# Designing a minibinder for a Tenacibaculum DUF3575 domain-containing protein

Target sequence: MKNTKLLCSLLLLSCITLCSQIDSKKVKSQISVEKNIFGIQTGLFGAWIYNETKITNQLALRSELGMDLSLFGGTFYPKTGVIFYPTVTAEPRFYYNLNRRNKLGKKTEYNSGNFFSLKTTYGSDVFAISNYDVVINNHIRVIPKYGLRRSFGKNFEMEFSAGIGYAYDFDRKLSDAILDLGFRIGYRF

Starting binder: EEPVNLFVFLLGNPGFVSLVAEDEDGEKRKIPLYVPPDKVRVERDGDDIYLYFPDDDRRYVLRRR

In silico complex, binder last:
Amino acid sequence: MKNTKLLCSLLLLSCITLCSQIDSKKVKSQISVEKNIFGIQTGLFGAWIYNETKITNQLALRSELGMDLSLFGGTFYPKTGVIFYPTVTAEPRFYYNLNRRNKLGKKTEYNSGNFFSLKTTYGSDVFAISNYDVVINNHIRVIPKYGLRRSFGKNFEMEFSAGIGYAYDFDRKLSDAILDLGFRIGYRF
Amino acid sequence: EEPVNLFVFLLGNPGFVSLVAEDEDGEKRKIPLYVPPDKVRVERDGDDIYLYFPDDDRRYVLRRR
């Protein structure tokens, strides 16, 4: 009896588990972006805190809050102008080469790969730090980007990226093309 | 009515930043970082930049912080 029914039930559960493992083996072997990354980055044009959250194995959503740095000058200005103002960014990133990098024995942890992204940044006159009296017009930037991200040491990373997109000034109702070149170094927590 | 060539370089992602100029009475006027040469006369005296607009007889100065 009762022991026979229990034994059959355990065998059925074991078969279901084995079938699940076999199905996982047929589908698994893909490398994935990290579930969550928190970090800070700085570069040529600012400093930011960020999170990257997994959406799919290759797609992460990057959320970013920081201070953008701009410089201006020329023969007109007696001193080079410096502008530091807050921005927020949402940036879906498609890391397309993680599986290939893994097959080649290259590092893939912490989203160490190449990506395409759509960077959307909002800037506003919350405050500004400048050596000139300035106002930050409310604006949005939408920039398709290509980039690469690499990790080194325990907690350090670097990124290089380039993109061309558009910005829209809500206060003046004007749009313009914008080039985004980025080089950043950072620390992950 | 000759255009003034203003060399301005912009590095980074400045957004649409405006400079603030101020007249002698404290009235403020916003100016884009790129100013069309036919819209303003510019005089530089040392570290001071004075601006004259065709629609206003007043002299404006770019304020620094």

The structures here are modelled, so every effect on binding is a prediction.

## 1. What do L11W, L19V and R63A do?

Binder Leu11 meets target Leu71, Leu19 rests on target Phe72, Tyr77 and Tyr132, and Arg63 contacts target Asp133.

Prediction: Computed binding holds about level, and the starting design remains the template. Trp11 additionally reaches target Leu44 and Phe45, Val19 keeps only Phe72, and Ala63 retains its backbone bond to Asp133. Gains and losses may cancel.

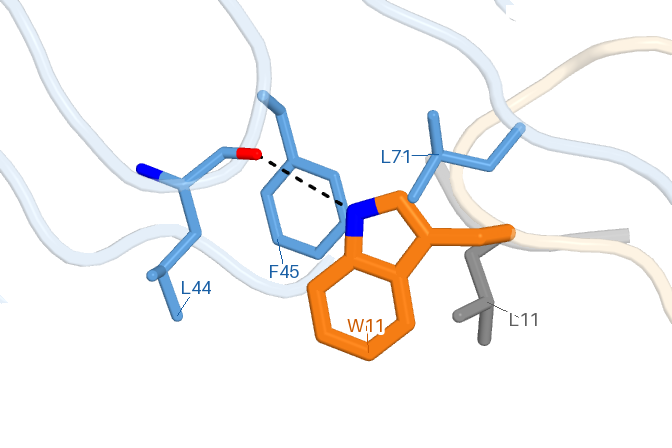
L11W near target Leu44, Phe45 and Leu71, with the old side chain gray, the new orange and the target blue. In every panel, a dashed line is a polar contact in that particular model; the discussion ignores those that don't recur across predictions.

## 2. How do F7R and V20I fare?

Binder Phe7 grazes the target's Gly73–Phe76 stretch, while Val20 lies against target Asp133 and Val134.

Prediction: Predicted affinity hardly moves, so neither is kept. Arg7 bonds to target Thr75 through its backbone, and Ile20 trades Val134 for Val135 while preserving the backbone bond to Asp133. Such pairing probably tolerates different side chains.

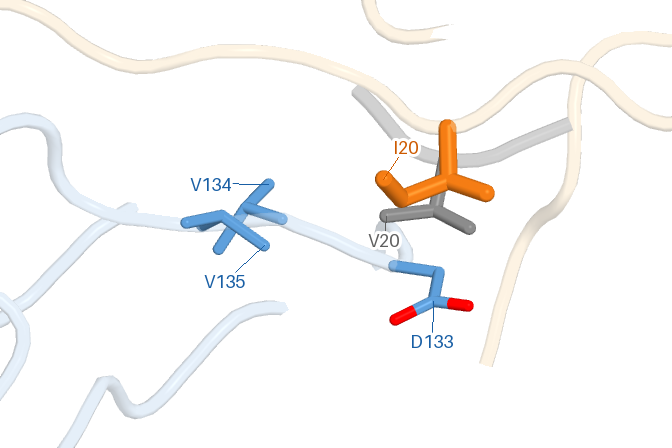
V20I beside target Asp133, Val134 and Val135.

## 3. What follows from L6Q and P14A?

Binder Leu6 leans on target Phe76, and Pro14 only brushes target Ser70.

Prediction: The modelled interaction gets stronger, making this the template. Gln6 still touches Phe76, while the backbones of Ala14 and Phe7 gain hydrogen bonds to Ser70 and Phe76 respectively. Removing proline may let the loop settle, though neither mutation is tested alone.

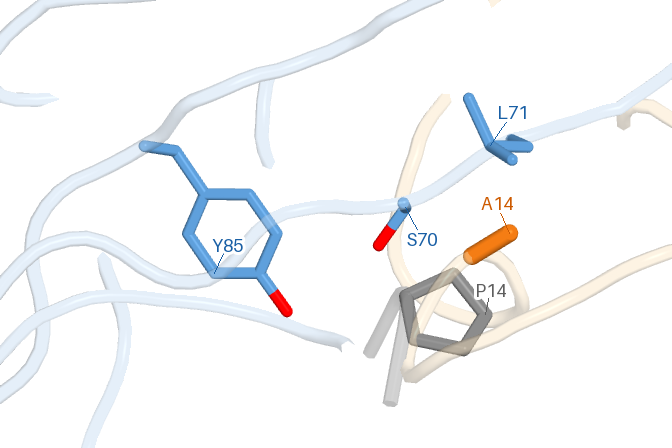
P14A with target Ser70, Leu71 and Tyr85.

## 4. Does L62I matter?

Binder Leu62 sits against the target's Tyr77 and Tyr132.

Prediction: Computed binding goes up, and the template takes on Ile62. Of the two tyrosines it touches only Tyr132, and binder Arg64 now rests on target Lys79. The contacts do not explain the gain, although isoleucine's branched side chain generally suits a strand.

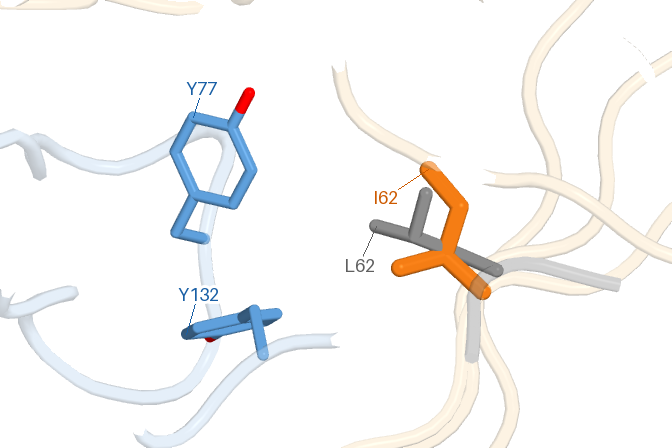
L62I near target Tyr77 and Tyr132.

## 5. What about F7L, A14M and R64I?

Binder Phe7 lies on target Gly74, Ala14 bonds to target Ser70, and Arg64 touches target Tyr132 and the similarly charged Lys79.

Prediction: The variant scores below the template and is dropped. Leu7 loses Gly74 and a backbone bond to target Phe76, and Met14 finds no stable partner. These losses seem to outweigh Ile64's broader packing and the removal of charge repulsion.

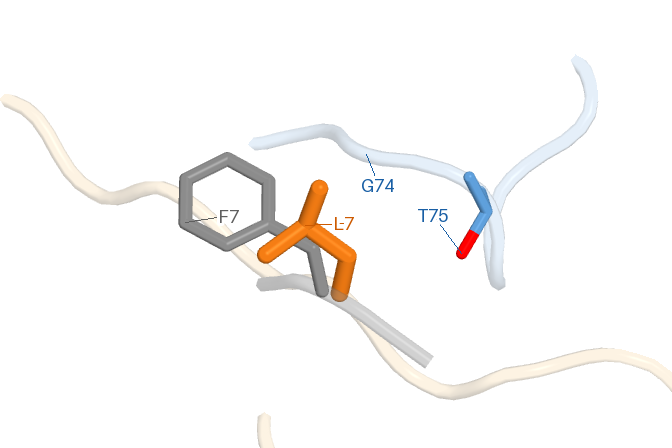
F7L beside target Gly74 and Thr75.

## 6. What happens with V17A?

Binder Val17 fits against a hydrophobic patch of target Ile83, Val134 and Ile136.

Prediction: The score is essentially unchanged, and Val17 stays. Alanine merely skims the patch, which suggests that this packing contributes less than its appearance implies.

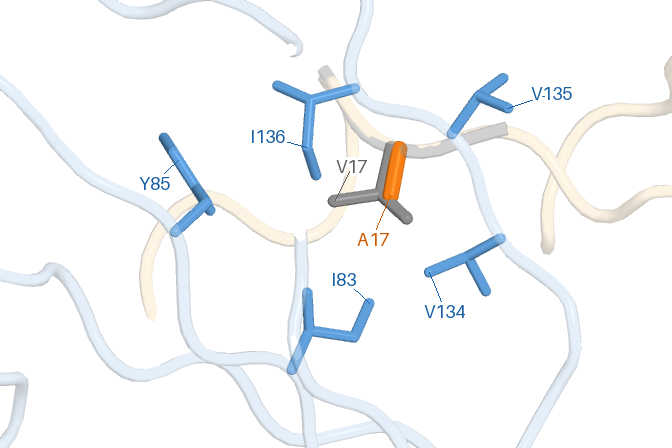
V17A among target Ile83, Tyr85, Val134, Val135 and Ile136.

## 7. Where do Q6V and A14V lead?

Binder Gln6 touches target Phe76, and Ala14's backbone bonds to target Ser70.

Prediction: Predicted affinity decreases sharply, and both are discarded. Val6 keeps Phe76, while Val14 presses on Ser70 without the hydrogen bond. Valine, like methionine earlier, may fit this loop position poorly, but the contacts hardly account for so large a fall.

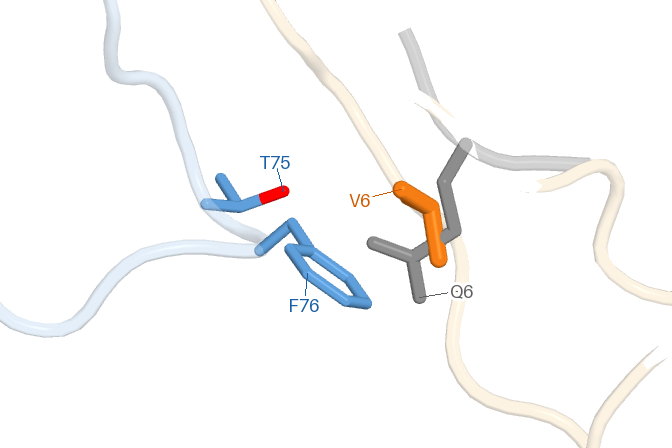
Q6V near target Thr75 and Phe76.

## 8. How do K30R and R64P compare with the template?

Binder Lys30 rests on target Val135, and Arg64 still sits by target Lys79 and Tyr132.

Prediction: The pair is superior by the score and joins the template. Arg30 keeps Val135, Pro64 adds target Pro78, and binder Asp47 forms a salt bridge with Lys79. Removing the nearby positive charge may help, though the same bridge accompanies Ile64 in step 5 without a net gain.

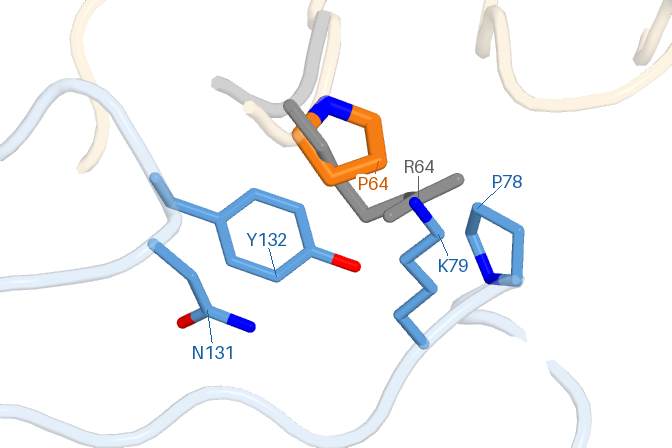
R64P with target Pro78, Lys79, Asn131 and Tyr132.

## 9. What is the effect of F9T and V17M?

Binder Phe9 covers target Phe72–Gly74 and pairs with Gly73's backbone. Val17 touches target Ile83, Val134 and Arg172.

Prediction: Computed binding goes down, so the template stands. Thr9 makes only glancing contact, while Met17 reaches target Ile83, Tyr85 and Ile136. Losing the ring and its backbone pairing is a plausible cause, though the binder's Asn13 and Ala14 also lose hydrogen bonds.

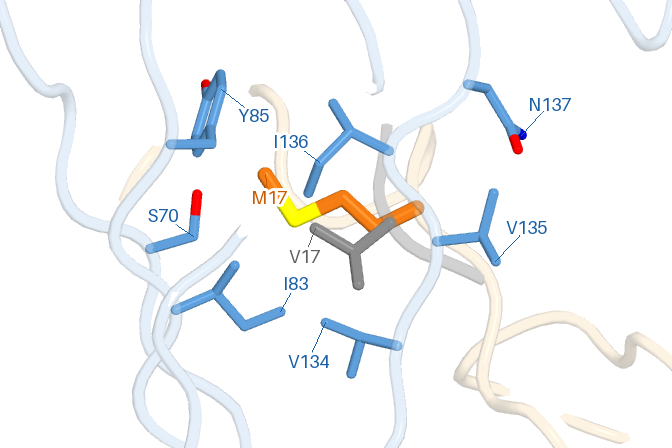
V17M with target Ser70, Ile83, Tyr85 and Val134–Asn137.

## 10. What comes of V8Q and L11P?

Binder Val8 contacts target Phe76 and Tyr77. Leu11 touches target Phe45 and pairs with the backbone of target Leu71.

Prediction: The modelled interaction gets much weaker, and the pair is set aside. Gln8 is scarcely engaged, Pro11 keeps only Phe45, and binder Phe7 loses its bonds to target Thr75. Proline has no amide hydrogen to donate, which probably disrupts the strand pairing.

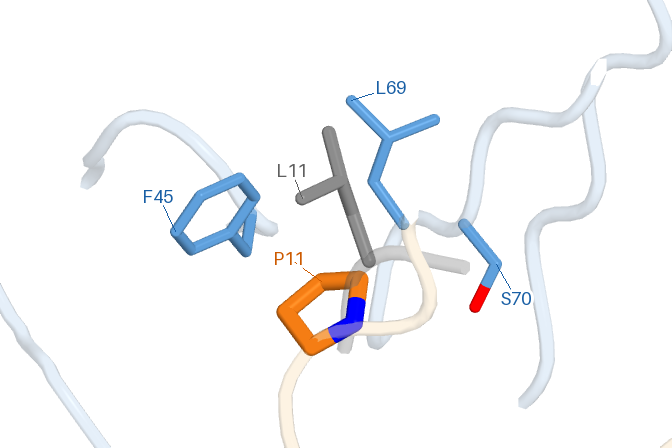
L11P near target Phe45, Leu69 and Ser70, with the old binder overlaid on the new pose.

## 11. What do V8Q, L10P and Y34P bring?

Binder Val8 lies on target Phe76 and Tyr77, Leu10 brushes target Leu71 and Phe72, and Tyr34 has no lasting partner.

Prediction: Predicted affinity increases, and all three enter the template. Gln8 and Pro34 make only faint contact, but Pro10 nestles against target Phe45, Leu179 and Leu181.

The binder strand slides by two residues: Asn5 now pairs with target Thr75, Phe7 with Gly73, and Phe9 with Leu71. This alignment and the added hydrophobic packing may explain the gain, which no single mutation can claim.

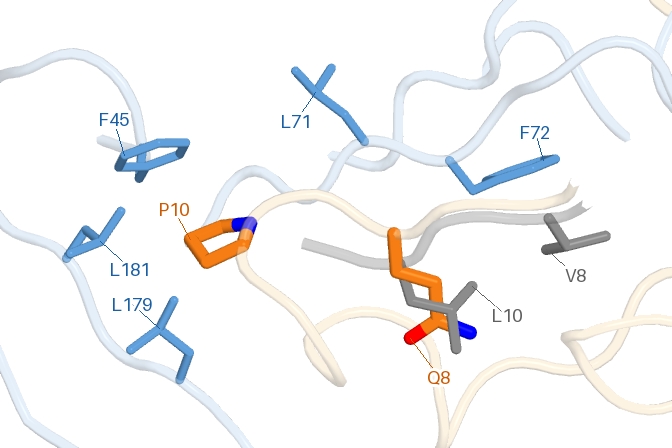
V8Q and L10P with target Phe45, Leu71, Phe72, Leu179 and Leu181, the old binder overlaid on the new pose.

## 12. How does L11P do alongside P36I?

Binder Leu11 now pairs with the backbone of target Leu179, while Pro36 makes no steady contact.

Prediction: This design is inferior by the score and is not kept. Neither new residue holds the target, and binder Pro10 also loses Leu179. As in step 10, proline at position 11 appears to cost a useful backbone bond.

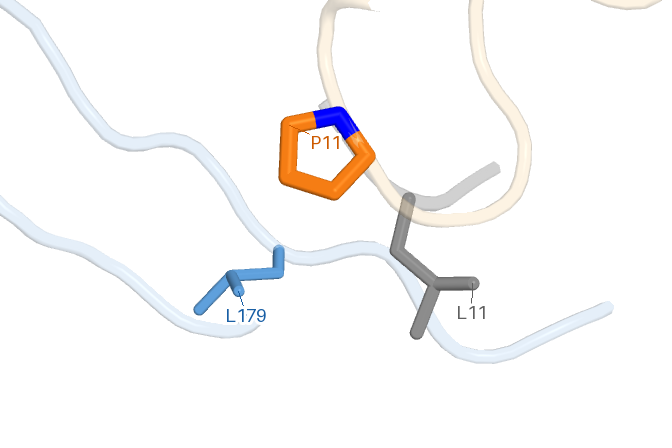
L11P beside target Leu179.

## 13. What if G15Q accompanies P36I?

Binder Gly15 bonds through its backbone to target Arg172, and Pro36 has no regular partner.

Prediction: Computed binding goes down, leaving the template unchanged. Gln15 keeps its bond and Ile36 stays unengaged, but binder Pro10 and Leu11 let go of target Leu179. The loop may need glycine's flexibility, or P36I, shared with step 12, may be responsible.

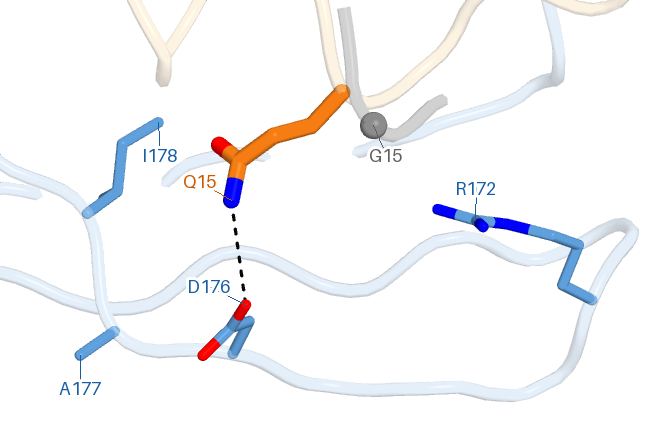
G15Q near target Arg172, Asp176, Ala177 and Ile178.

## 14. What do L19Y and P64D change?

Binder Leu19 contacts target Phe72 and Tyr132, and Pro64 contacts target Pro78, Lys79 and Tyr132.

Prediction: The variant scores far below the template and is dropped. Its placement on the target is too uncertain to read contacts from. Tyrosine might crowd the aromatic cluster, or aspartate might forfeit proline's packing.

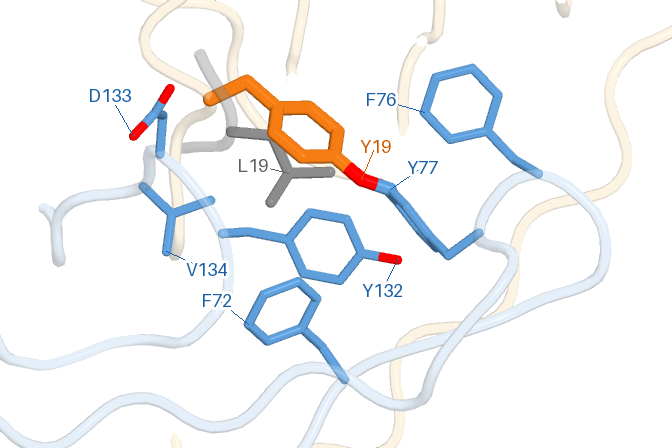
L19Y with target Phe72, Phe76, Tyr77 and Tyr132–Val134.

## 15. What results from F7H and F9Y?

Binder Phe7 covers target Phe72–Gly74, while Phe9 rests on target Phe45 and Leu71.

Prediction: The modelled interaction gets weaker, so both phenylalanines stay. The strand slips back, with His7 pairing with target Thr75 and Phe76, and Tyr9 with Gly73. More polar rings probably suit the hydrophobic sites less well.

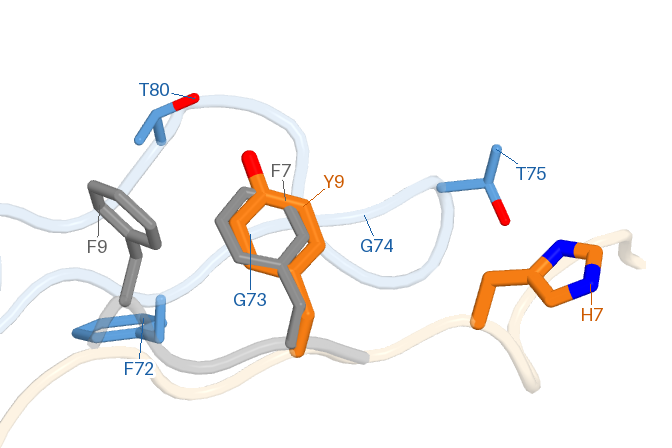
F7H and F9Y with target Phe72–Thr75 and Thr80, the old binder overlaid on the new pose.

## What does this target want from a binder?

The best design comes from step 11 and carries L6Q, V8Q, L10P, P14A, K30R, Y34P, L62I and R64P. It scores far above the start, with a confidently modelled interface.

Final binder: EEPVNQFQFPLGNAGFVSLVAEDEDGEKRRIPLPVPPDKVRVERDGDDIYLYFPDDDRRYVIRPR

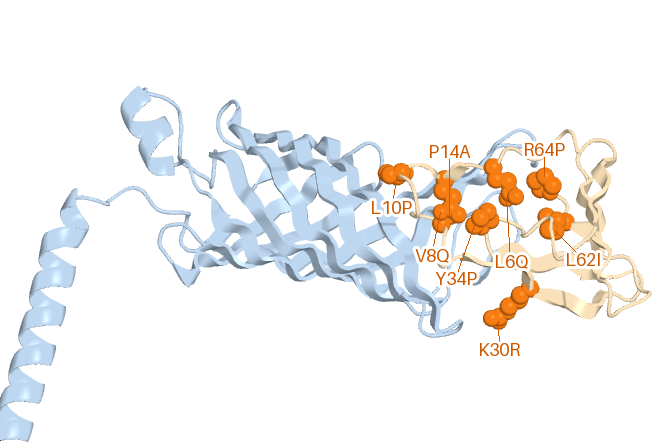
The final complex, with the target pale blue, the binder pale orange and mutated side chains as orange spheres.

The predictions favor backbone pairing along two stretches: binder Asn5, Phe7 and Phe9 with target Leu71–Phe76, and binder Phe16, Ser18 and Val20 with target Asp133–Asn137. They also favor nonpolar rings at binder positions 7 and 9, Pro10 against the target's Phe45, Leu179 and Leu181, and a backbone free to hydrogen-bond at position 11.

Small residues seem to suit binder positions 14 and 15, while 17 and 20 tolerate modest changes. Around target Tyr132, the preferred binder residues are Leu19, Ile62 and an uncharged Pro64, with Asp47 pairing with target Lys79.

The models argue against proline at 11, polar replacements for Phe7 and Phe9, bulk at 14, and Tyr19 together with Asp64. Each warning comes from combined mutations, so individual blame remains an inference.